# Mutating a minibinder against a bacterial putative oxidoreductase

The target was a putative oxidoreductase from bacteria.

Target sequence: MSQPLSFVVLGATGGIGSELCRRLAAKGARLTIGGRNESKLAELAAELRAHAYVVDATQGDQVDRLFDEAIRVNGVIHGVAHCVGSLLLKPAHLTSDAEWSATLETNLTSAFFTVRAAARTMMRLGDL

Starting binder sequence: SGFFFIRREGNKLYISTEDGEYPFPLNEDGELEIFVDFDEEKNELVITLVDDDKSQTVRVSLS

A model of the two together, with the target as the first chain:
């Protein structure tokens, strides 16, 4: 008799994220989902019986709190999916400093925060 | 797209990207370390797993 697997999903309301959430839930996983769109997040959480938290993945403390909440409600995290990203579709010579900086935050900094939180919570070895 | 999925099954880690899945077995006595770097030339996140006497690098395209 195995315990259900527990997964964290960031970017859960995007195309990749929502499809992954549905597949994991169909396999009986317990989900803790994070995203920026509160109404889409609440709808997905109700559909999948997931725990949902509004998270800006470019804010490290919000990412950390999502993982902490997943541990609090499920006891363990067996995996994390990072489905956060944006595509900058502008020629380089037309891209402002602010647009470039926002792209780095969304694509690189958020990924680092996800890996860091995962290392702190699910890769502290000895339990599992 | 920047997608990745890290999961743990017992003493194995799996990192999935758009390009595939990369298993990394853990030593029971080892201490896992994870390093994250950015390869600007290739626009890739570079995740390096180190456990005792072995390492593996997984690349995630941000394009």

All structures and binding outcomes described here were computed predictions, not measurements.

## 1. F5M and L32V

In the starting binder, F5 on the first strand lay against target F7, L24, G79, V80 and A81, while the loop residue L32 touched target M123. With F5M and L32V, the predicted outcome for binding was essentially no change, and the starting design remained the parent sequence.

M5 reached target L20 and A81, V32 kept target M123, and binder L62 picked up target N107. Both replacements were hydrophobic, which may explain the tolerance.

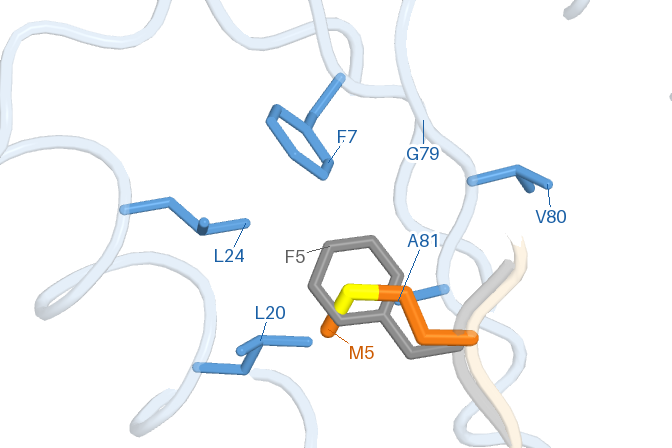
F5M beside target F7, L20, L24 and G79 to A81, with the old side chain gray, the new one orange and target residues blue. Here and below, any dashes link polar atoms that lie close in one sampled model; some don't hold up in repeat predictions, and the text doesn't count them.

## 2. E31R and L32V

Binder E31 had no steady target contact, and its neighbor L32 rested on target M123. Taken together, E31R and L32V appeared to favor predicted binding, and this mutant became the parent sequence.

R31 lay against target R124, despite their like charges, and hydrogen-bonded to the backbone of target L125. V32 retained target M123 and added a backbone hydrogen bond with target R124. Fastening the loop to the target's main chain probably outweighed the repulsion, though neither mutation could be credited alone.

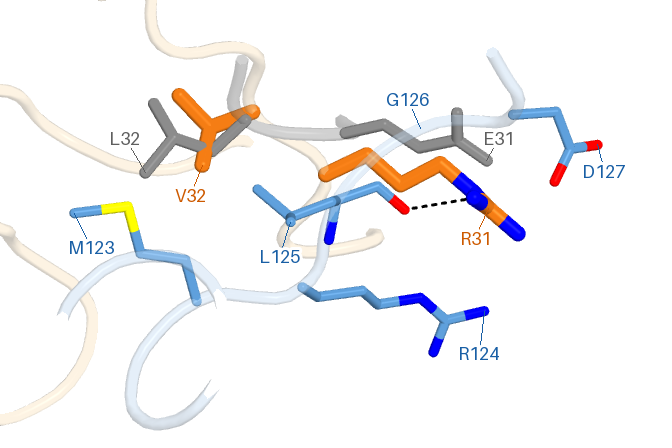
E31R and L32V beside target residues M123 to D127.

## 3. I6H and V32P

Binder I6 and V32 made backbone hydrogen bonds with target V80 and R124, respectively, and V32 also touched target M123. The predicted affinity of the I6H, V32P mutant decreased sharply, and it was set aside.

No reliable bound arrangement emerged. Proline lacks an amide hydrogen and restricts the backbone, while histidine brought polarity near a hydrophobic surface, so either could have disturbed the pairing.

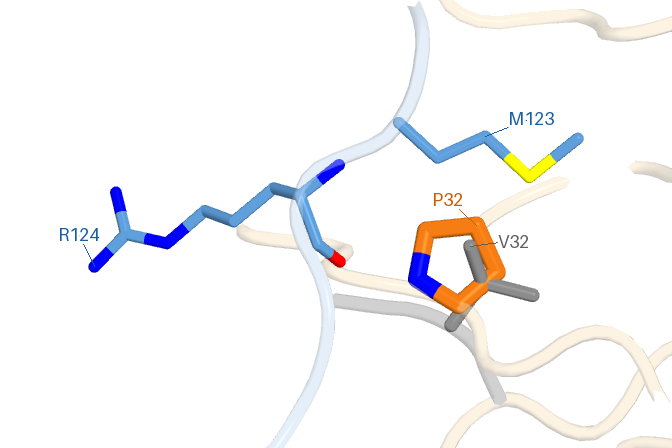
V32P overlaid on the parent's pose, beside target M123 and R124.

## 4. R7W and I34Y

Binder R7 only grazed target H78, G79 and M122, whereas I34, on the fourth strand, sat against target V115 and M123. For R7W with I34Y, predicted binding was lower, so the parent sequence stood.

W7 made the same glancing contacts. Y34 spread across target F112, V115, R116 and A119 but left M123. Binder L45 gained target L108 as binder L62 lost it, and R31 stopped packing against target R124. The bulky tyrosine may have shifted the fit, although its effect was not isolated.

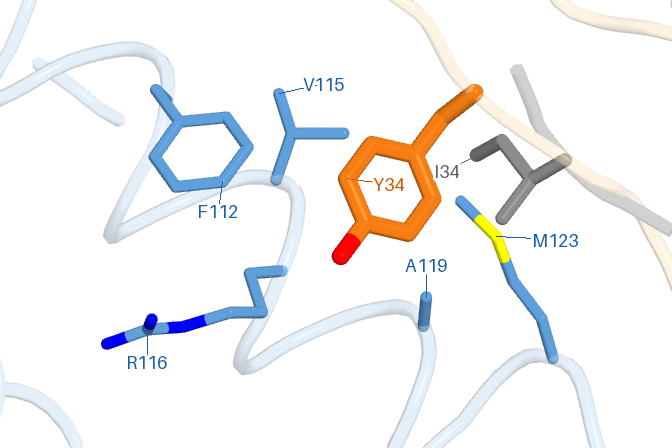
I34Y among target F112, V115, R116, A119 and M123.

## 5. I6V and F38Y

Binder I6 paired with the backbone of target V80, and F38, on the fourth strand, touched target L108. The mutant carrying I6V and F38Y fell far short of the parent sequence in predicted binding and was dropped.

V6 kept the pairing, and Y38 reached target W100 and L104 as well as L108. However, binder V32 lost its hydrogen bond with target R124, and binder L45 replaced L62 against target L108. The lost bond may have contributed, but the contacts did not readily explain so large a decline.

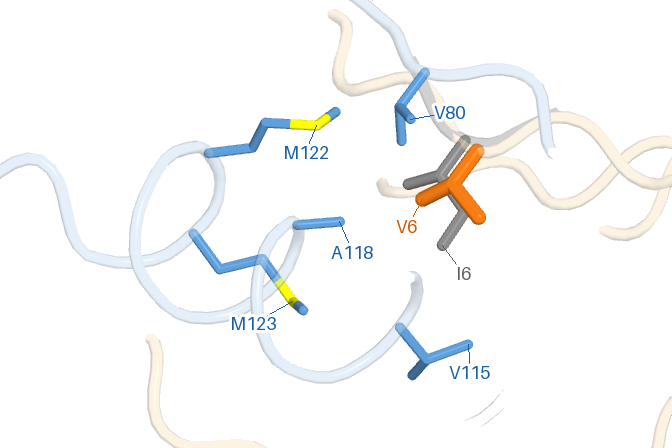
I6V with target V80, V115, A118, M122 and M123.

## 6. G30V and R31Y

In the binder loop, G30 brushed target R124, while R31 lay along that residue and bonded to the backbone of target L125. The G30V, R31Y mutant was expected to bind less tightly than the parent sequence and was not kept.

V30 found target L125, but Y31 held no lasting contact. Losing the arginine's interactions, the glycine's backbone freedom, or both could have been responsible.

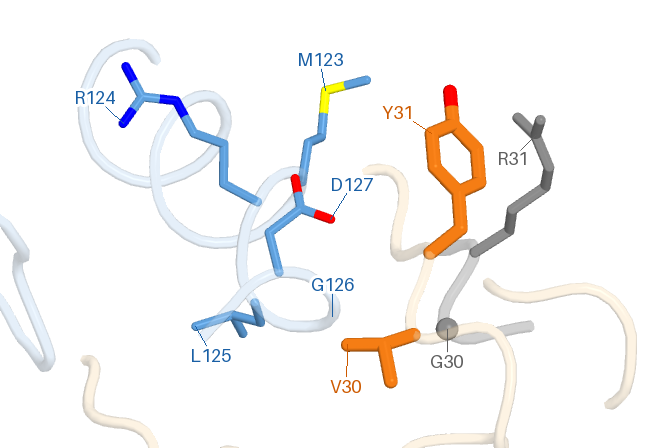
G30V and R31Y alongside target M123 to D127.

## 7. I6V and R31I

Here I6V, at the position paired with target V80, came with R31I, which replaced the arginine contacting target R124 and L125. The predicted outcome for binding was a steep decline, leaving the parent sequence in place.

V6 again kept its backbone bond, but I31 had no steady partner. Binder F4 lost target T114, V32 its bond to target R124, and L62 target L108, although E40 gained target W100 and L45 gained target L108. Both I6V mutants had fared very poorly, suggesting that isoleucine's extra carbon mattered, though valine was never tested alone.

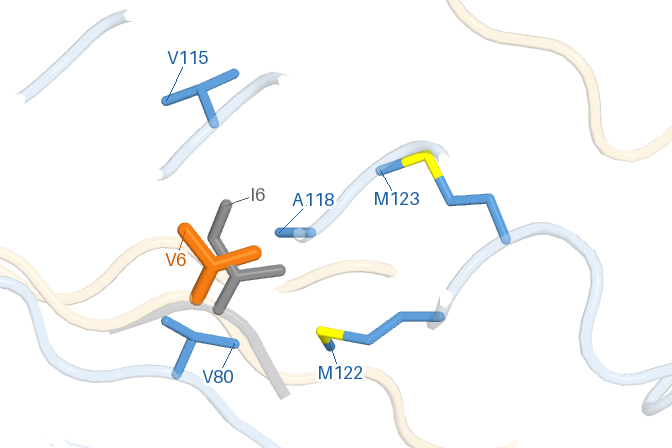
I6V near target V80, V115, A118, M122 and M123.

## 8. V36A and F38Y

On the binder's fourth strand, V36 covered target F112 and V115, and F38 met target L108. As a pair, V36A and F38Y appeared roughly neutral for predicted binding, and the parent sequence was retained.

A36 touched only target V115, and Y38 stayed on target L108. Target R124 lost its packing with binder R31 and its bond with binder V32. This suggested that neither the tyrosine nor that lost bond sufficed to explain mutant 5, adding to the suspicion on I6V.

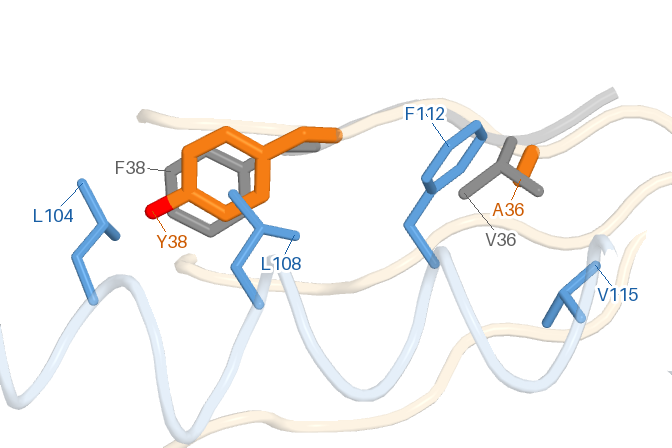
V36A and F38Y facing target L104, L108, F112 and V115.

## 9. F5R and I6R

In the parent sequence, F5 nestled against target F7, G79, V80 and A81, and I6 paired with target V80. With F5R and I6R, predicted affinity decreased drastically, and the mutant was discarded.

The binder could not be placed with confidence. Adjacent charges in this largely nonpolar site would probably have been costly to strip of water.

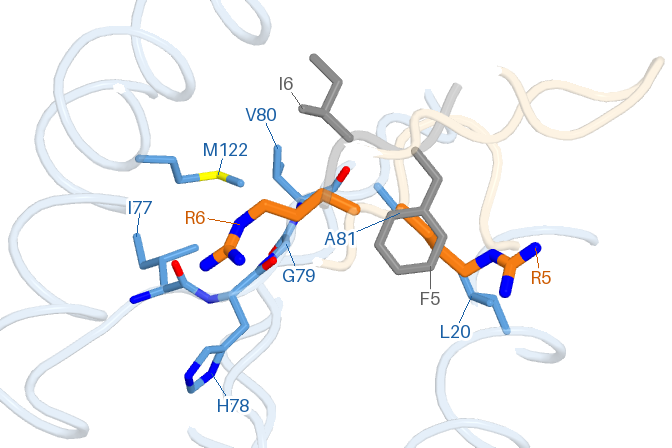
F5R and I6R overlaid on the parent's pose, with target L20, I77 to A81 and M122.

## 10. F3A and F5S

Binder F3, just ahead of the first strand, touched target I16 and C83, while F5 covered target F7 and G79 to A81. For F3A with F5S, modelled binding was much lower, and neither mutation was kept.

A3 merely skimmed target I16, H82 and C83, and S5 retained only target A81. Binder F4 also lost target T114, amid other contact shifts. Removing both rings likely left too little hydrophobic surface buried.

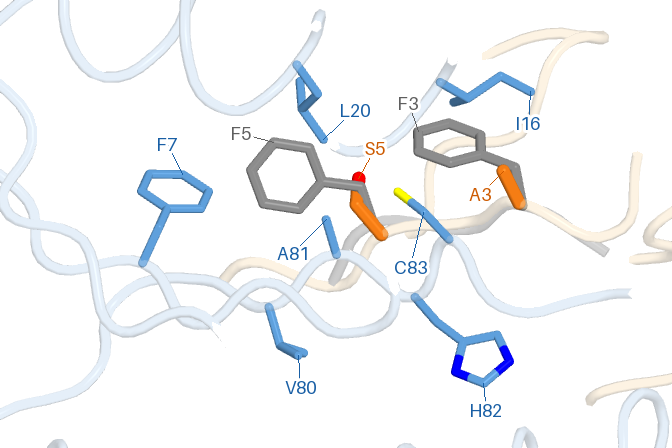
F3A and F5S with target F7, I16, L20 and V80 to C83.

## 11. R31E and E33W

Binder R31 contacted target R124 and L125, and E33 hydrogen-bonded to the backbone of target G126. The combination of R31E and E33W underperformed the parent sequence in predicted binding and went no further.

E31 lay against target R124, L125 and G126, and W33 against target G126 and L128. Binder V32 gained a backbone bond with target G126, I34 traded target V115 for A119, and L62 left target L108. Relieving the charge repulsion may not have repaid the hydrogen bonds that the old side chains had made.

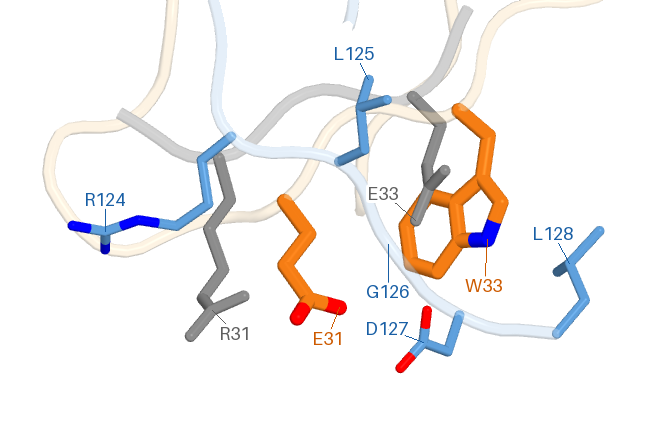
R31E and E33W beside target R124 to L128.

## 12. F4G and L62R

Binder F4 paired with the backbone of target H82 and packed against target H82, A111, T114 and V115. L62, near the binder's C-terminus, touched target N107 and L108. The F4G, L62R mutant was expected to bind far less tightly than the parent sequence and was rejected.

There was no convincing complex to inspect. Glycine removed a well-embedded ring and may have loosened the strand, but the new charge at position 62 could also have contributed.

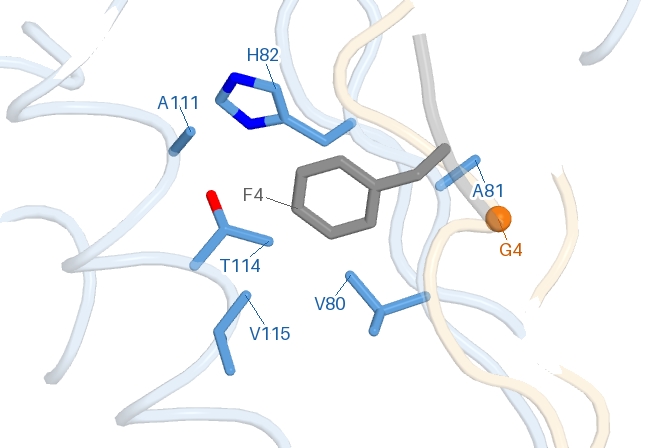
F4G overlaid on the parent's pose, among target V80 to H82, A111, T114 and V115.

## 13. R7Y and V36A

Binder R7 lightly touched target H78, G79 and M122, and V36 rested on target F112 and V115. After R7Y and V36A, the predicted outcome for binding was a decline, so the parent sequence stayed.

Y7 grazed target F7, H78 and G79, while A36 kept the valine's partners. Binder L13 and V32 both left target M123, and V32 lost its bond with target R124, as R8 and L13 gained contacts around target L125. Poorer coverage of target M123 was a plausible cause, though it could not be assigned to either mutation.

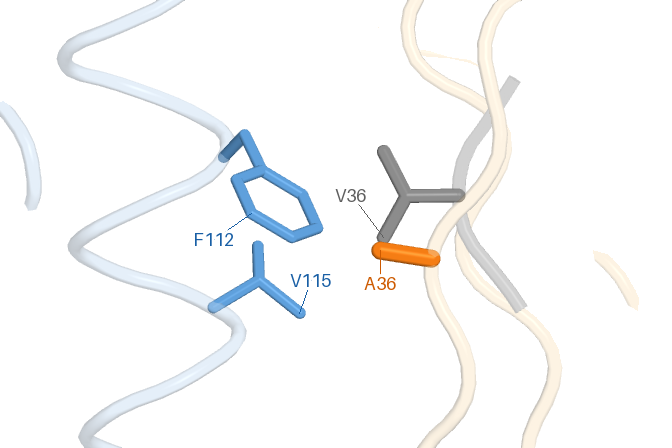
V36A opposite target F112 and V115.

## 14. F4M and L62N

F4M replaced the binder ring lodged among target H82, A111, T114 and V115, and L62N replaced the leucine on target N107 and L108. Together they appeared to disfavor predicted binding strongly and were not carried forward.

The binding position was again uncertain. Flexible methionine may have been a poor substitute for a flat ring, but both F4 mutants also altered L62, so the effects remained entangled.

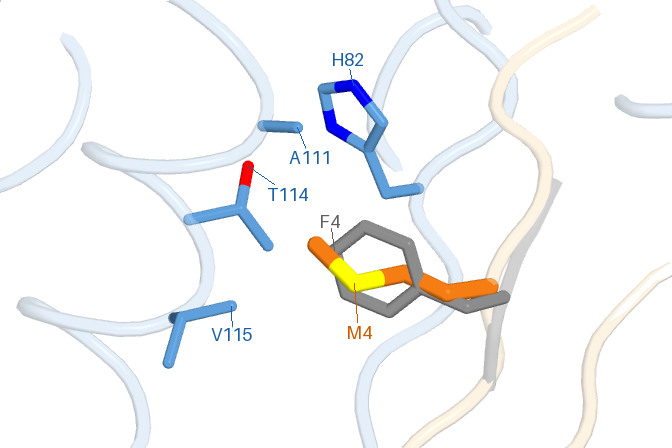
F4M with target H82, A111, T114 and V115.

## 15. R7W and V50K

Binder R7 sat at the fringe of target H78, G79 and M122, and V50, on the fifth strand, had no consistent target contact. The predicted affinity of the R7W, V50K mutant increased, and it became the parent sequence.

W7 only brushed target F7, H78, G79 and M122, and K50 found no steady partner. Binder R8 gained packing against target H78, while L62 lost target L108. These small changes did not clearly explain the gain, but they made I34Y the likelier liability in mutant 4.

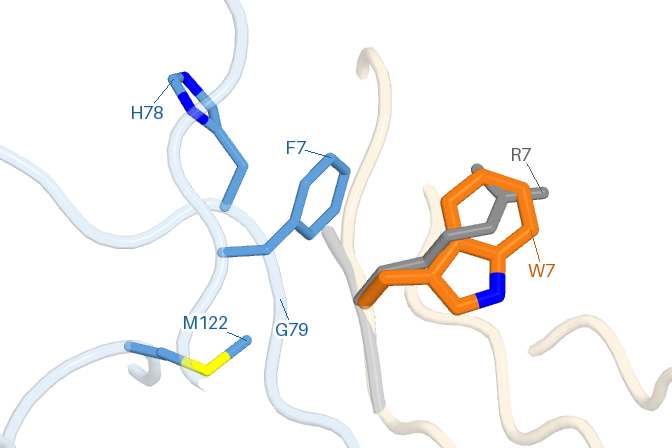
R7W near target F7, H78, G79 and M122.

## 16. F5M and I15V

Binder F5 still covered target F7 and G79 to A81, while I15, on the second strand, made no steady target contact. For F5M with I15V, computed binding was lower, and the parent sequence was unchanged.

M5 touched target F7, L20 and A81, and V15 stayed off the interface. Binder W7 and F38 gained target F7 and L104, respectively, but R8 lost its packing on target H78 and its bond to the backbone of target M122. Since F5M had been tolerated in mutant 1, the cost may have come from I15V or the changed sequence background.

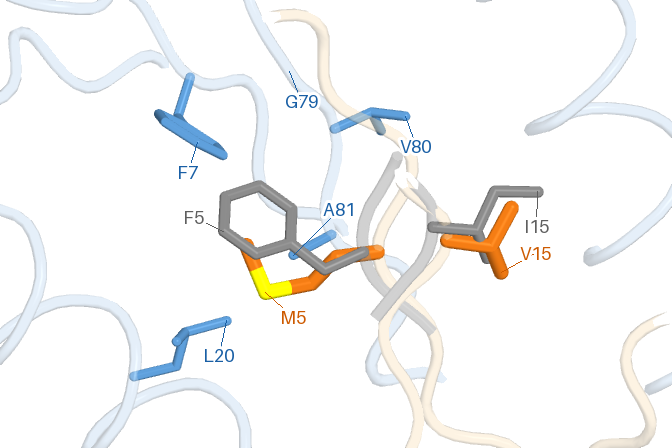
F5M and I15V with target F7, L20 and G79 to A81.

## 17. F3V and R31Y

Binder F3 lay on target I16 and C83, and R31 against target R124. The mutant with F3V and R31Y trailed the parent sequence by a wide margin in predicted binding and was not adopted.

V3 kept the same partners, while Y31 contacted target L125 and G126 instead of R124. Valine probably filled the site less fully than phenylalanine, and losing the arginine may have added to the cost.

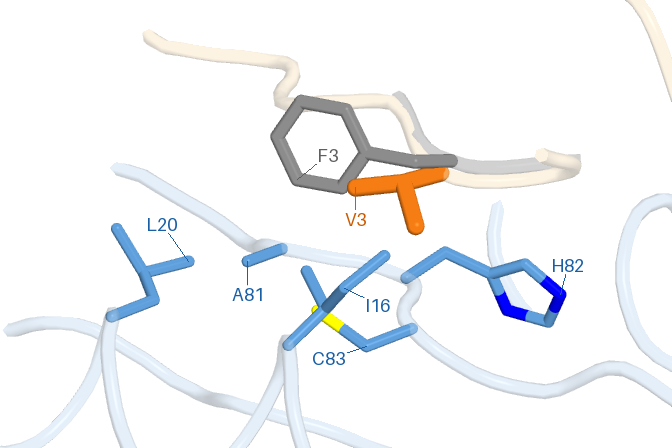
F3V among target I16, L20 and A81 to C83.

## The final design and what the target wants

The best design was mutant 15, which carried R7W, E31R, L32V and V50K. Its interface was confidently modelled, and its predicted binding was far better than that of the starting design.

Final binder sequence: SGFFFIWREGNKLYISTEDGEYPFPLNEDGRVEIFVDFDEEKNELVITLKDDDKSQTVRVSLS

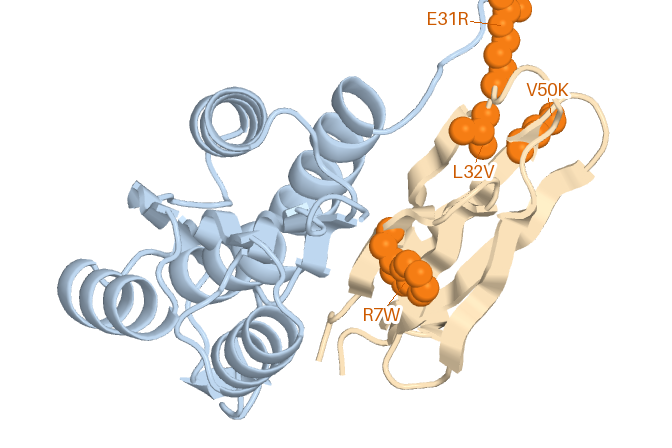
The final complex, with the target pale blue, the binder pale orange and side chains that differ from the start as orange spheres.

The predictions favored a binder strand that paired with the target's backbone, joining binder F4, I6 and R8 to target H82, V80 and H78. They favored large hydrophobic side chains there, with phenylalanines at binder positions 3 to 5 and isoleucine at 6, although methionine at 5 was tolerated once. Next to this strand, binder I34, V36, F38 and L45 offered a nonpolar face to the target helix bearing L108, A111, F112 and V115. Binder positions 36 and 38 accepted alanine and tyrosine together.

Around target M123 and R124, the favored arrangement had binder L13, V32 and I34 covering the methionine, with the backbones of D29 and V32 hydrogen-bonded to target R124 and R31 lying alongside it. Every mutant that replaced R31 fared worse, despite the neighboring positive charge. Binder W7 and K50 were favored as a pair, for no clear structural reason.

Because all mutations came in pairs, lessons about single positions remained inferences. With that caveat, the predictions argued against small or polar residues at binder positions 3 to 6, proline at 32, a bulky aromatic at 34, and replacing F4 and L62 together.